Scientist: The target is an RNA polymerase sigma factor from Bacteroidales: MKDKNLANHDALLAAKCTKGDNRTREQLYKDYAARVYMLCMRYTGDSALAEDLMQDCFIRIFDNIRKYDSNKASLKTWISRITVNLLIDHLRRNKKFTFLSIDEQRLDIVEPEYNSLIHVPQDVILKMIADLPDTKRTVFNLYCLENYTHKEIAELLGIKEKTSSSILYKARVILADRVNAYIKEKGL

The starting binder is a nanobody, numbered sequentially along its chain: QVQLVESGGRLVQTGGSLRLSCAASGDTSGLYIWGWFRQAPGKEREFVAAINTLLGKTYYADSVAGRFTISRDNAKNTVALQMNSLKPEDTAIYYCAAASSFNIGGPDAYWGQGTQVTVSS

The predicted pose of the binder on its target:
């Protein structure tokens, strides 16, 4: 549920950007550039590419800002959705997705102990996520960090919901293995 | 800024069941551990259950294991706690919590206002 004052502020910013107010456009860029860049980095893992994609994102944001509806989403959410869509389009055009059907043997996940897990630093977890293979990283980010449903991911990526669920499971197997290795290495 | 609102707390009889829900609003991106704590009168707040969305794993306090089930619904942006075989000892204010670290009870957690659960004899 959005704060009424935030919705009014977002609507004012969008209206001024729609009218071409350069000061407001510069302010919006300053306010959101770090977020857009970090999203681009999470999906690409490449700083030079992330900078290029961030520029493309803002072009698309300003081209579409007149369509923004503050009653449907905050500017932060709306900008993030435009960014994710652009990232997915880029990754698809550059053949970064591999959806080959793999032998569906389910490996048992060795679950980290909760009392050990709480001591793993956040930056360590974020690096493990960034190092996931491209397709698994993309589905993992969408589901676990951006809170997309499997239905939404399926529509976005042009796959079945079951395929999205399977990719997530395999990503979690990799992540659990890496977390357990870290815990063992650090004597946690 | 994130708001968590619990619902579903009420009076139930021993052996009964109850489902709590926690609705999240605001920017919840990056929050990946969600959970429930409870506080009985005159006692400290204690851990009940958590779900780690990164690993898809649930954790339970020993006192509720096998009786309570935590779940998360991305579509509704909610966390639920299904409580079965309720005992008078389960009487407490139940709080929803969320965090961007594995330590859900840490200083960076968001907390709801709480919902009262009362289990009568």
């Amino acid at each position: 549920m959005k704060d009424k004052n935030l919705a009014n502020h977002d609507a004012l910013l969008a209206a001024k950007c729609t009218k071409g107010d350069n000061r407001t456009r510069e302010q919006l860029y300053k306010d959101y550039a770090a977020r857009v860049y970090m999203l681009c980095m999470r999906y690409t893992g490449d700083s030079a590419l992330a900078e290029d994609l961030m520029q493309d994102c803002f072009i698309r944001i300003f081209d579409n800002i007149r369509k923004y509806d503050s009653n449907k989403a905050s500017l932060k959410t709306w900008i993030s959705r435009i960014t994710v869509n652009l990232l997915i389009d880029h990754l698809r055009r550059n053949k970064k997705f591999t959806f080959l059907s793999i032998d569906e043997q389910r490996l048992d996940i060795v679950e980290p102990e909760y009392n050990s897990l709480i001591h793993v630093p956040q930056d360590v977890i974020l690096k493990m996520i960034a190092d996931l293979p491209d397709t698994k990283r993309t589905v993992f980010n969408l589901y676990c960090l951006e809170n997309y449903t499997h239905k939404e991911i399926a529509e976005l990526l042009g796959i079945k919901e079951k395929t999205s669920s399977s990719i997530l499971y395999k990503a979690r197997v990799i992540l659990a293995d890496r977390v357990n290795a870290y815990i063992k290495e650090k004597g946690l | 800024q994130v708001q968590l609102v619990e619902s579903g707390g009420r009076l139930v009889q021993t052996g009964g069941s109850l489902r709590l829900s926690c609705a999240a609003s605001g920017d919840t991106s990056g929050l990946y551990i969600w959970g429930w704590f409870r506080q009985a009168p005159g006692k400290e707040r204690e851990f009940v259950a958590a779900i780690n969305t990164l690993l898809g794993k649930t954790y339970y306090a020993d006192s509720v294991a096998g009786r309570f089930t935590i779940s998360r619904d991305n579509a509704k942006n909610t966390v639920a706690l299904q409580m079965n075989s309720l005992k008078p000892e389960d009487t407490a204010i139940y709080y929803c919590a969320a965090a961007s670290s594995f330590n859900i009870g840490g200083p960076d957690a968001y907390w709801g206002q709480g919902t009262q659960v009362t289990v009568s004899s």

Where does it sit?

Colleague: On a mostly helical surface. Binder Leu54, Leu55 and Phe102 meet hydrophobic target residues, including Leu117, Ile125, Phe140 and Leu175. Binder Asp27 forms salt bridges with target Arg35 and Lys76. Every structure and binding verdict here comes from computation, not experiment.

Scientist: The start is our first reference. Is Leu55Ile with Tyr59Asn predicted to bind better?

Colleague: No, predicted far worse, with no reliable pose. In the reference, these CDR2 residues cover target Pro112, Leu117, Leu175, Ala176 and Tyr114. Branching nearer the backbone or losing the aromatic ring could spoil that fit.

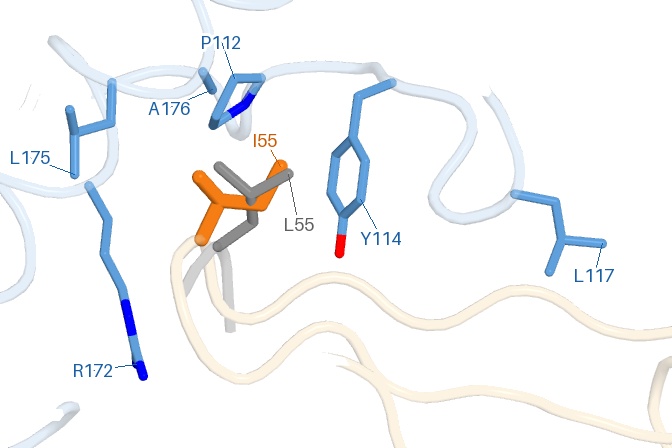
Leu55Ile near target Pro112, Leu175 and Ala176, with the old side chain gray, the new orange and target residues blue. In every panel, a dashed line is a polar contact in that particular model; the text follows the consensus of the predictions, so the two can differ.

Scientist: How does predicted affinity change with Ser29Phe and Lys57Ala?

Colleague: It rises, making this the reference. In CDR1, Ser29 only grazed the target, whereas Phe29 lies against target Arg42. In CDR2, Ala57 still touches target Glu111 without the salt bridge. The added ring may outweigh that loss, though neither mutation is isolated.

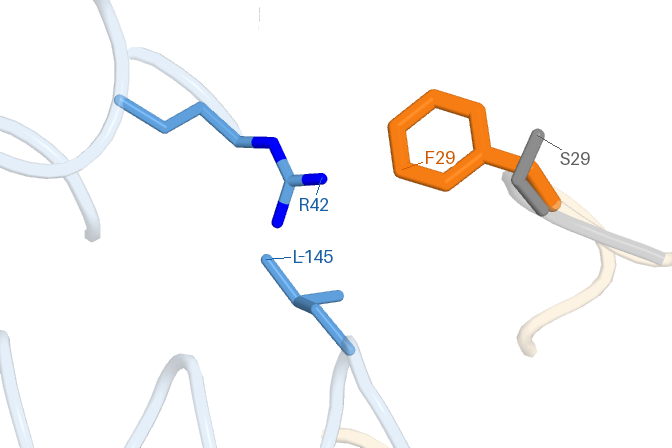
Ser29Phe beside target Arg42 and Leu145, with the old binder overlaid on the new pose.

Scientist: Evaluate Tyr32Phe with Gly56Arg.

Colleague: A far worse binder, in prediction, with no dependable pose. Binder Tyr32 had rested on target Gln122, Leu126 and Leu145. Gly56 sits near target Arg172, where another arginine might bring crowding and charge repulsion.

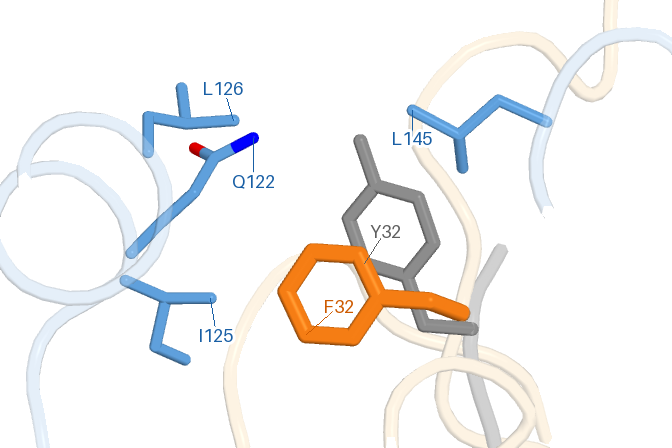
Tyr32Phe among target Gln122, Ile125, Leu126 and Leu145.

Scientist: How do Asp27Gln and Leu54Trp alter recognition?

Colleague: Predicted recognition is about unchanged, so the reference stays. Gln27 gives up the salt bridge to target Arg35. Trp54 keeps target Phe140 and trades Ile129 for Ile125, Cys144 and Val179 as the pose shifts. Gains and losses may cancel.

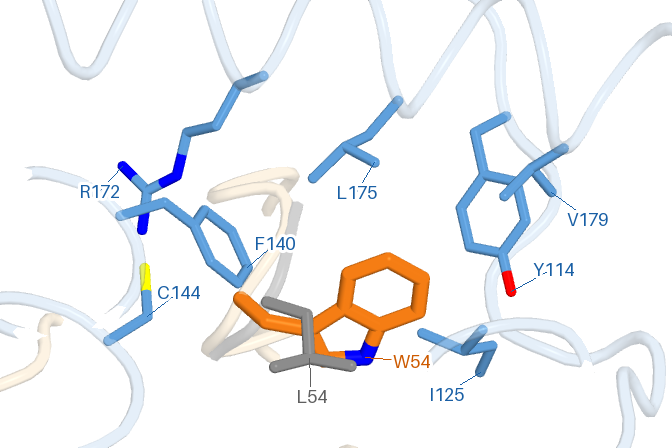
Leu54Trp near target Ile125, Phe140, Cys144 and Val179.

Scientist: Is Ile33Ala with Gly56Arg and Ala99Met worth synthesizing?

Colleague: No, it is predicted to bind far worse, and no pose is trustworthy. Binder positions 33 and 99 had no stable target contact. Suspicion falls again on Arg56, though internal packing could also suffer.

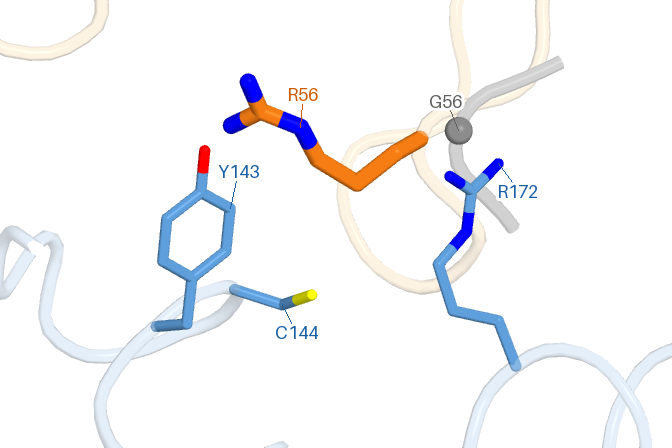
Gly56Arg near target Tyr143, Cys144 and Arg172.

Scientist: What's the verdict on Ala50Ile with Leu55Gln?

Colleague: Unfavourable, with much weaker predicted binding and an uncertain pose. Binder Ala50 only brushed target Tyr114, while Leu55 covered target Pro112 and Leu175. A polar amide probably suits that greasy patch poorly.

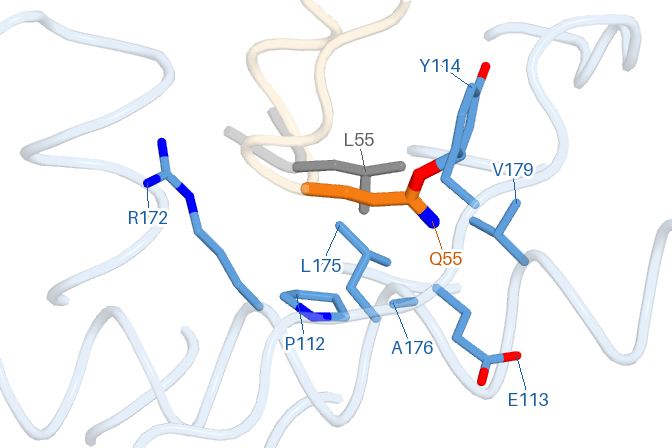
Leu55Gln near target Pro112, Leu175 and Ala176.

Scientist: Does Leu55Gln with Phe102Ile and Ile104Leu come out ahead?

Colleague: No, predicted far worse, again without a credible pose. Besides altering Leu55, it removes the CDR3 ring that spanned target Leu117, Ile118, Val120 and Ile125. Binder Ile104 only skimmed target Tyr114. Either of the first two losses could matter.

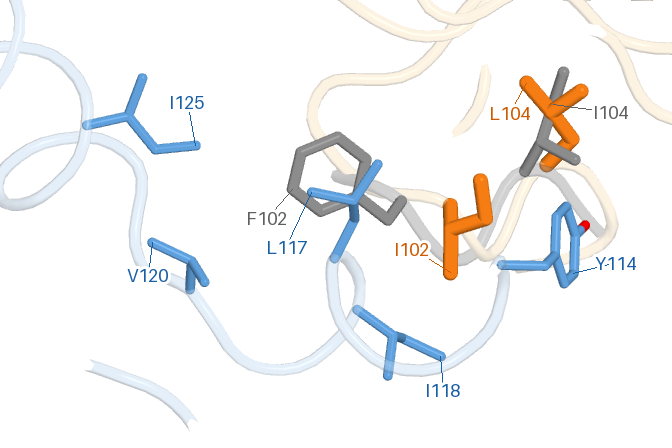
Phe102Ile and Ile104Leu near target Tyr114, Leu117, Ile118 and Ile125.

Scientist: What happens to affinity with Tyr32Phe and Ala57Val?

Colleague: Predicted affinity rises, and this becomes the reference. Phe32 keeps target Gln122, Leu126 and Leu145, so the hydroxyl seems dispensable, and Val57 still touches target Glu111. Binder Phe29 gains target Leu145, and the Gly30 backbone hydrogen-bonds to target Gln122. This points to Gly56Arg as the earlier problem.

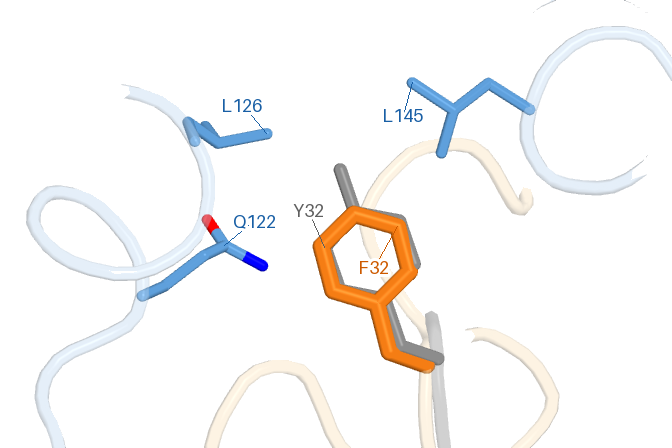
Tyr32Phe against target Gln122, Leu126 and Leu145.

Scientist: Gly56Arg with Ile104Ser: better, worse or equivalent?

Colleague: Predicted far worse, with no settled pose. Arginine again goes beside target Arg172. Serine also shrinks binder Ile104, which now had a backbone hydrogen bond with target Tyr114, so both may contribute.

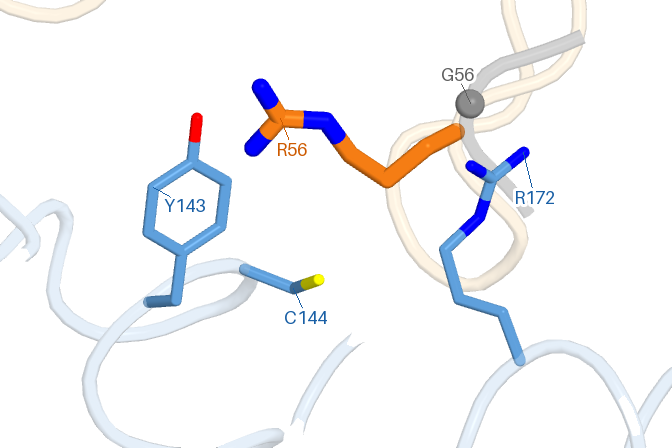
Gly56Arg beside target Arg172, with Tyr143 and Cys144.

Scientist: What do Leu54Ile and Gly56Arg do to recognition?

Colleague: Predicted recognition worsens sharply, leaving no reliable pose. Binder Leu54 had nestled against target Ile129 and Phe140. Isoleucine preserves that hydrophobic character, so the recurring Arg56 is the likelier cause.

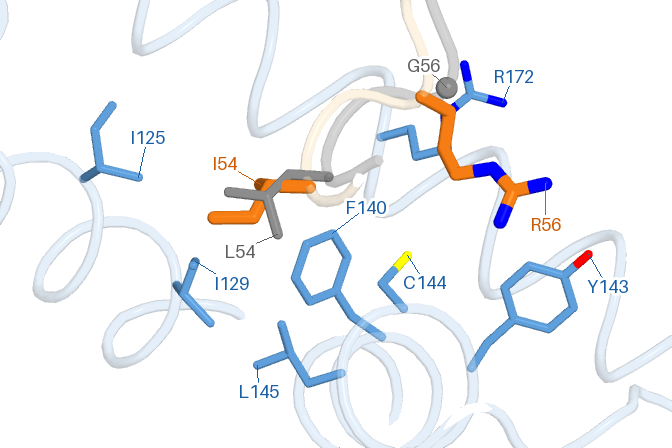
Leu54Ile and Gly56Arg near target Ile129, Phe140 and Arg172.

Scientist: Is Leu54Ile with Val57Ala and Ala99Met worth making?

Colleague: Likely yes: it is predicted to bind better and becomes the reference. Ile54 loses target Ile129 but keeps Phe140 and its backbone hydrogen bond with Arg172. Ala57 hardly reaches target Glu111, and Met99 makes no lasting target contact. Those contacts don't explain the gain, although binder Phe32 picks up target Ile125 and binder Ile104 now leans on target Tyr114.

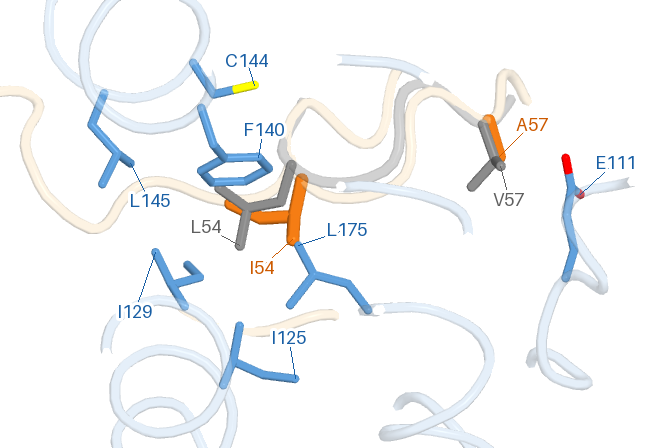
Leu54Ile and Val57Ala with target Glu111, Ile129 and Phe140.

Scientist: And the verdict on Asp27Thr with Gly30Leu?

Colleague: Unfavourable, with far weaker predicted binding. Binder position 27 has only marginal contacts before and after. Leu30 reaches target Leu126, but glycine's backbone hydrogen bond to target Gln122 disappears, as does binder Ile104's to target Tyr114. The loop may need glycine's flexibility.

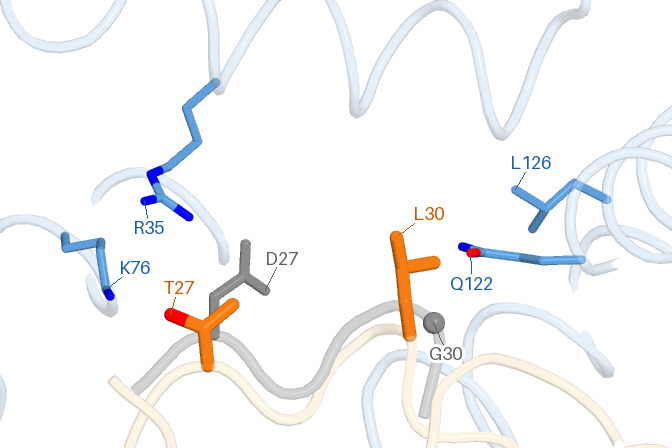
Gly30Leu and Asp27Thr near target Arg35, Lys76, Gln122 and Leu126.

Scientist: Is Leu55Phe with Ile104Ser the better binder?

Colleague: No, predicted far worse. Phe55 keeps leucine's partners and adds target Val179, but Ser104 lets go of target Tyr114. Binder Ser100 loses its hydrogen bond, and Phe102 leaves target Leu117 and Ile125. A loosened CDR3 may cost more than the ring adds.

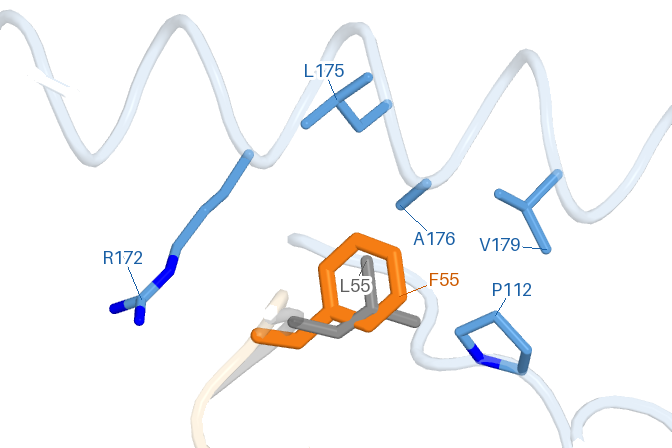
Leu55Phe among target Pro112, Leu175, Ala176 and Val179.

Scientist: Describe the affinity change from Ile54Val and Ser100Asp.

Colleague: Predicted affinity falls steeply. Val54 retains target Phe140 and adds Ile125, but Asp100 loses serine's backbone hydrogen bond with target Gln122. Framework hydrogen bonds to target Asn147 and Tyr148 also go. The new charge may be poorly accommodated, though it isn't tested alone.

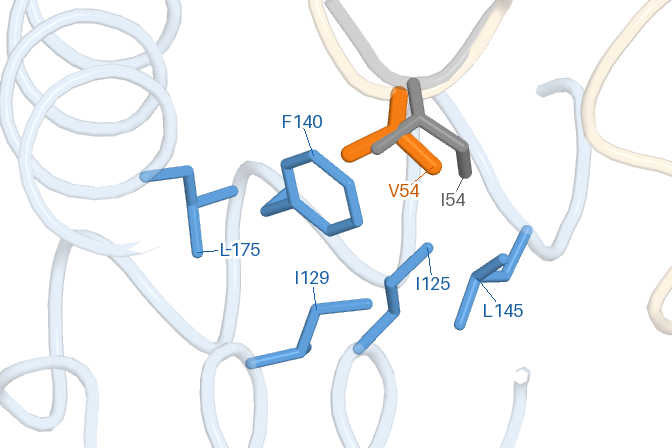
Ile54Val near target Ile125, Ile129 and Phe140.

Scientist: How would you rate Gly56Asn with Ser100Thr?

Colleague: A far worse binder, as modelled. Asn56 presses against target Arg172, and Thr100 preserves the bond to target Gln122. Yet binder Asn103 loses target Ile118, and Ile104 its hydrogen bond. Even a neutral side chain at 56 may disturb the fit, or threonine may be responsible.

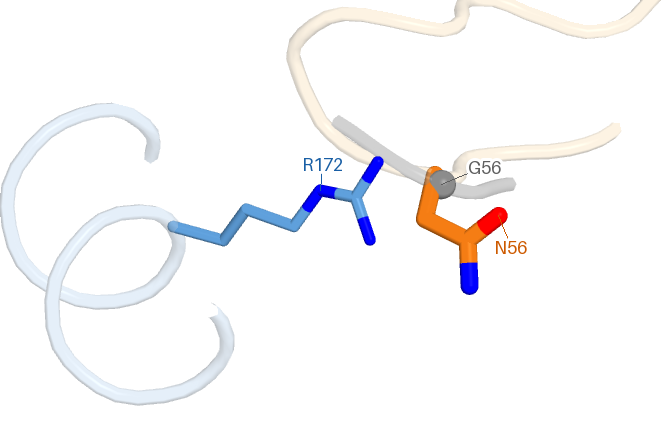
Gly56Asn beside target Arg172.

Scientist: How does recognition respond to Gly56Leu, Tyr59Phe and Ser100Asp?

Colleague: It is predicted to worsen greatly, with no convincing pose. Binder Tyr59 had little contact, while Ser100 held target Gln122. Arginine, asparagine and leucine at 56 all accompany large drops, suggesting a limit on space or backbone shape beyond charge alone.

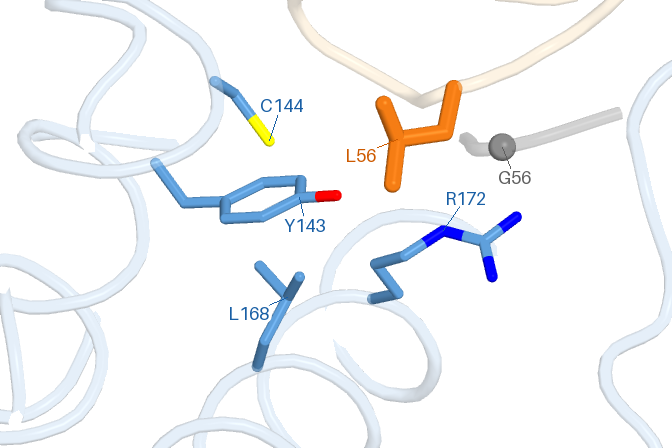
Gly56Leu near target Tyr143, Cys144, Leu168 and Arg172.

Scientist: Would Gly26Trp with Phe29Leu be worth synthesizing?

Colleague: No, it is expected to bind far worse. Binder Gly26 grazed target Lys76, and tryptophan finds no steady partner. Leu29 keeps target Arg42 and Leu145 but loses Leu126. The pose shifts, and binder Gly30 and Ile104 lose their hydrogen bonds. Either mutation could unsettle CDR1.

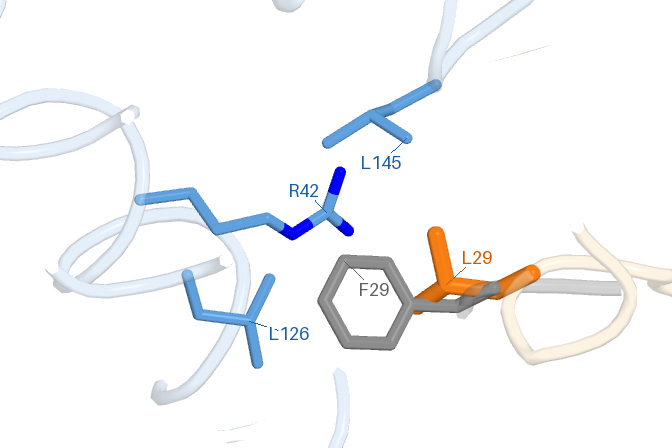
Phe29Leu near target Arg42, Leu126 and Leu145.

Scientist: What's the call on Asp27Glu with Ile104Val?

Colleague: Unfavourable, with weaker predicted binding. The longer Glu27 forms salt bridges with target Arg35 and Lys76, but Val104 loses its packing and hydrogen bond with target Tyr114. Binder Ser100 and Asn103 also lose contacts. Exposed charge pairs apparently don't repay a weakened CDR3.

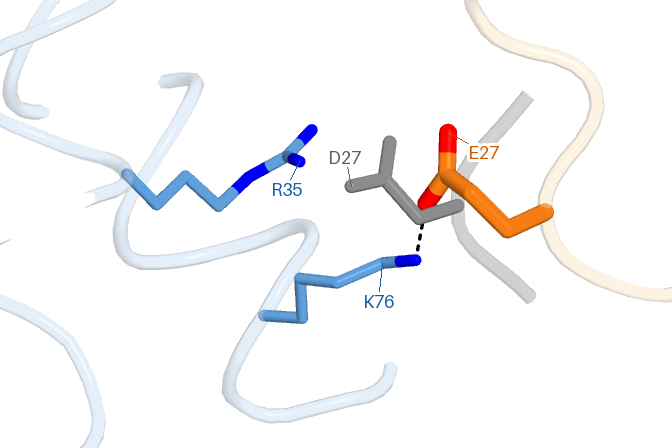
Asp27Glu with target Arg35 and Lys76.

Scientist: Which design is best overall?

Colleague: The one carrying Ser29Phe, Tyr32Phe, Leu54Ile, Lys57Ala and Ala99Met. It is predicted to bind far better than the start, with moderate confidence in its interface: QVQLVESGGRLVQTGGSLRLSCAASGDTFGLFIWGWFRQAPGKEREFVAAINTILGATYYADSVAGRFTISRDNAKNTVALQMNSLKPEDTAIYYCAAMSSFNIGGPDAYWGQGTQVTVSS

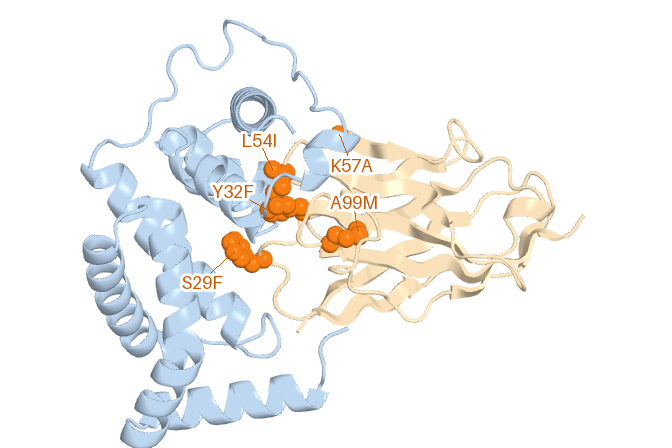
The final complex, with the target pale blue, the binder pale orange and side chains differing from the start as orange spheres.

Scientist: So what does this target want?

Colleague: The predictions favour hydrophobic contact from all three loops. In CDR1, binder Phe29 and Phe32 cover the target around Arg42, Ile125, Leu126 and Leu145. In CDR2, position 54 takes a hydrophobic side chain against target Phe140, with some latitude in size, while Leu55 fits target Pro112, Leu175 and Ala176. In CDR3, Phe102 meets target Leu117 and Ile125, and Ile104 meets target Tyr114.

They also favour keeping binder Gly30 and Ser100 for backbone hydrogen bonds with target Gln122, and framework Arg72, Asn74 and Asn77 for bonds around target Asn147. Salt bridges from binder positions 27 and 57 look dispensable. They argue against any side chain at 56, replacing Leu55 or shrinking Ile104, though each of those mutations appears only in combination with others.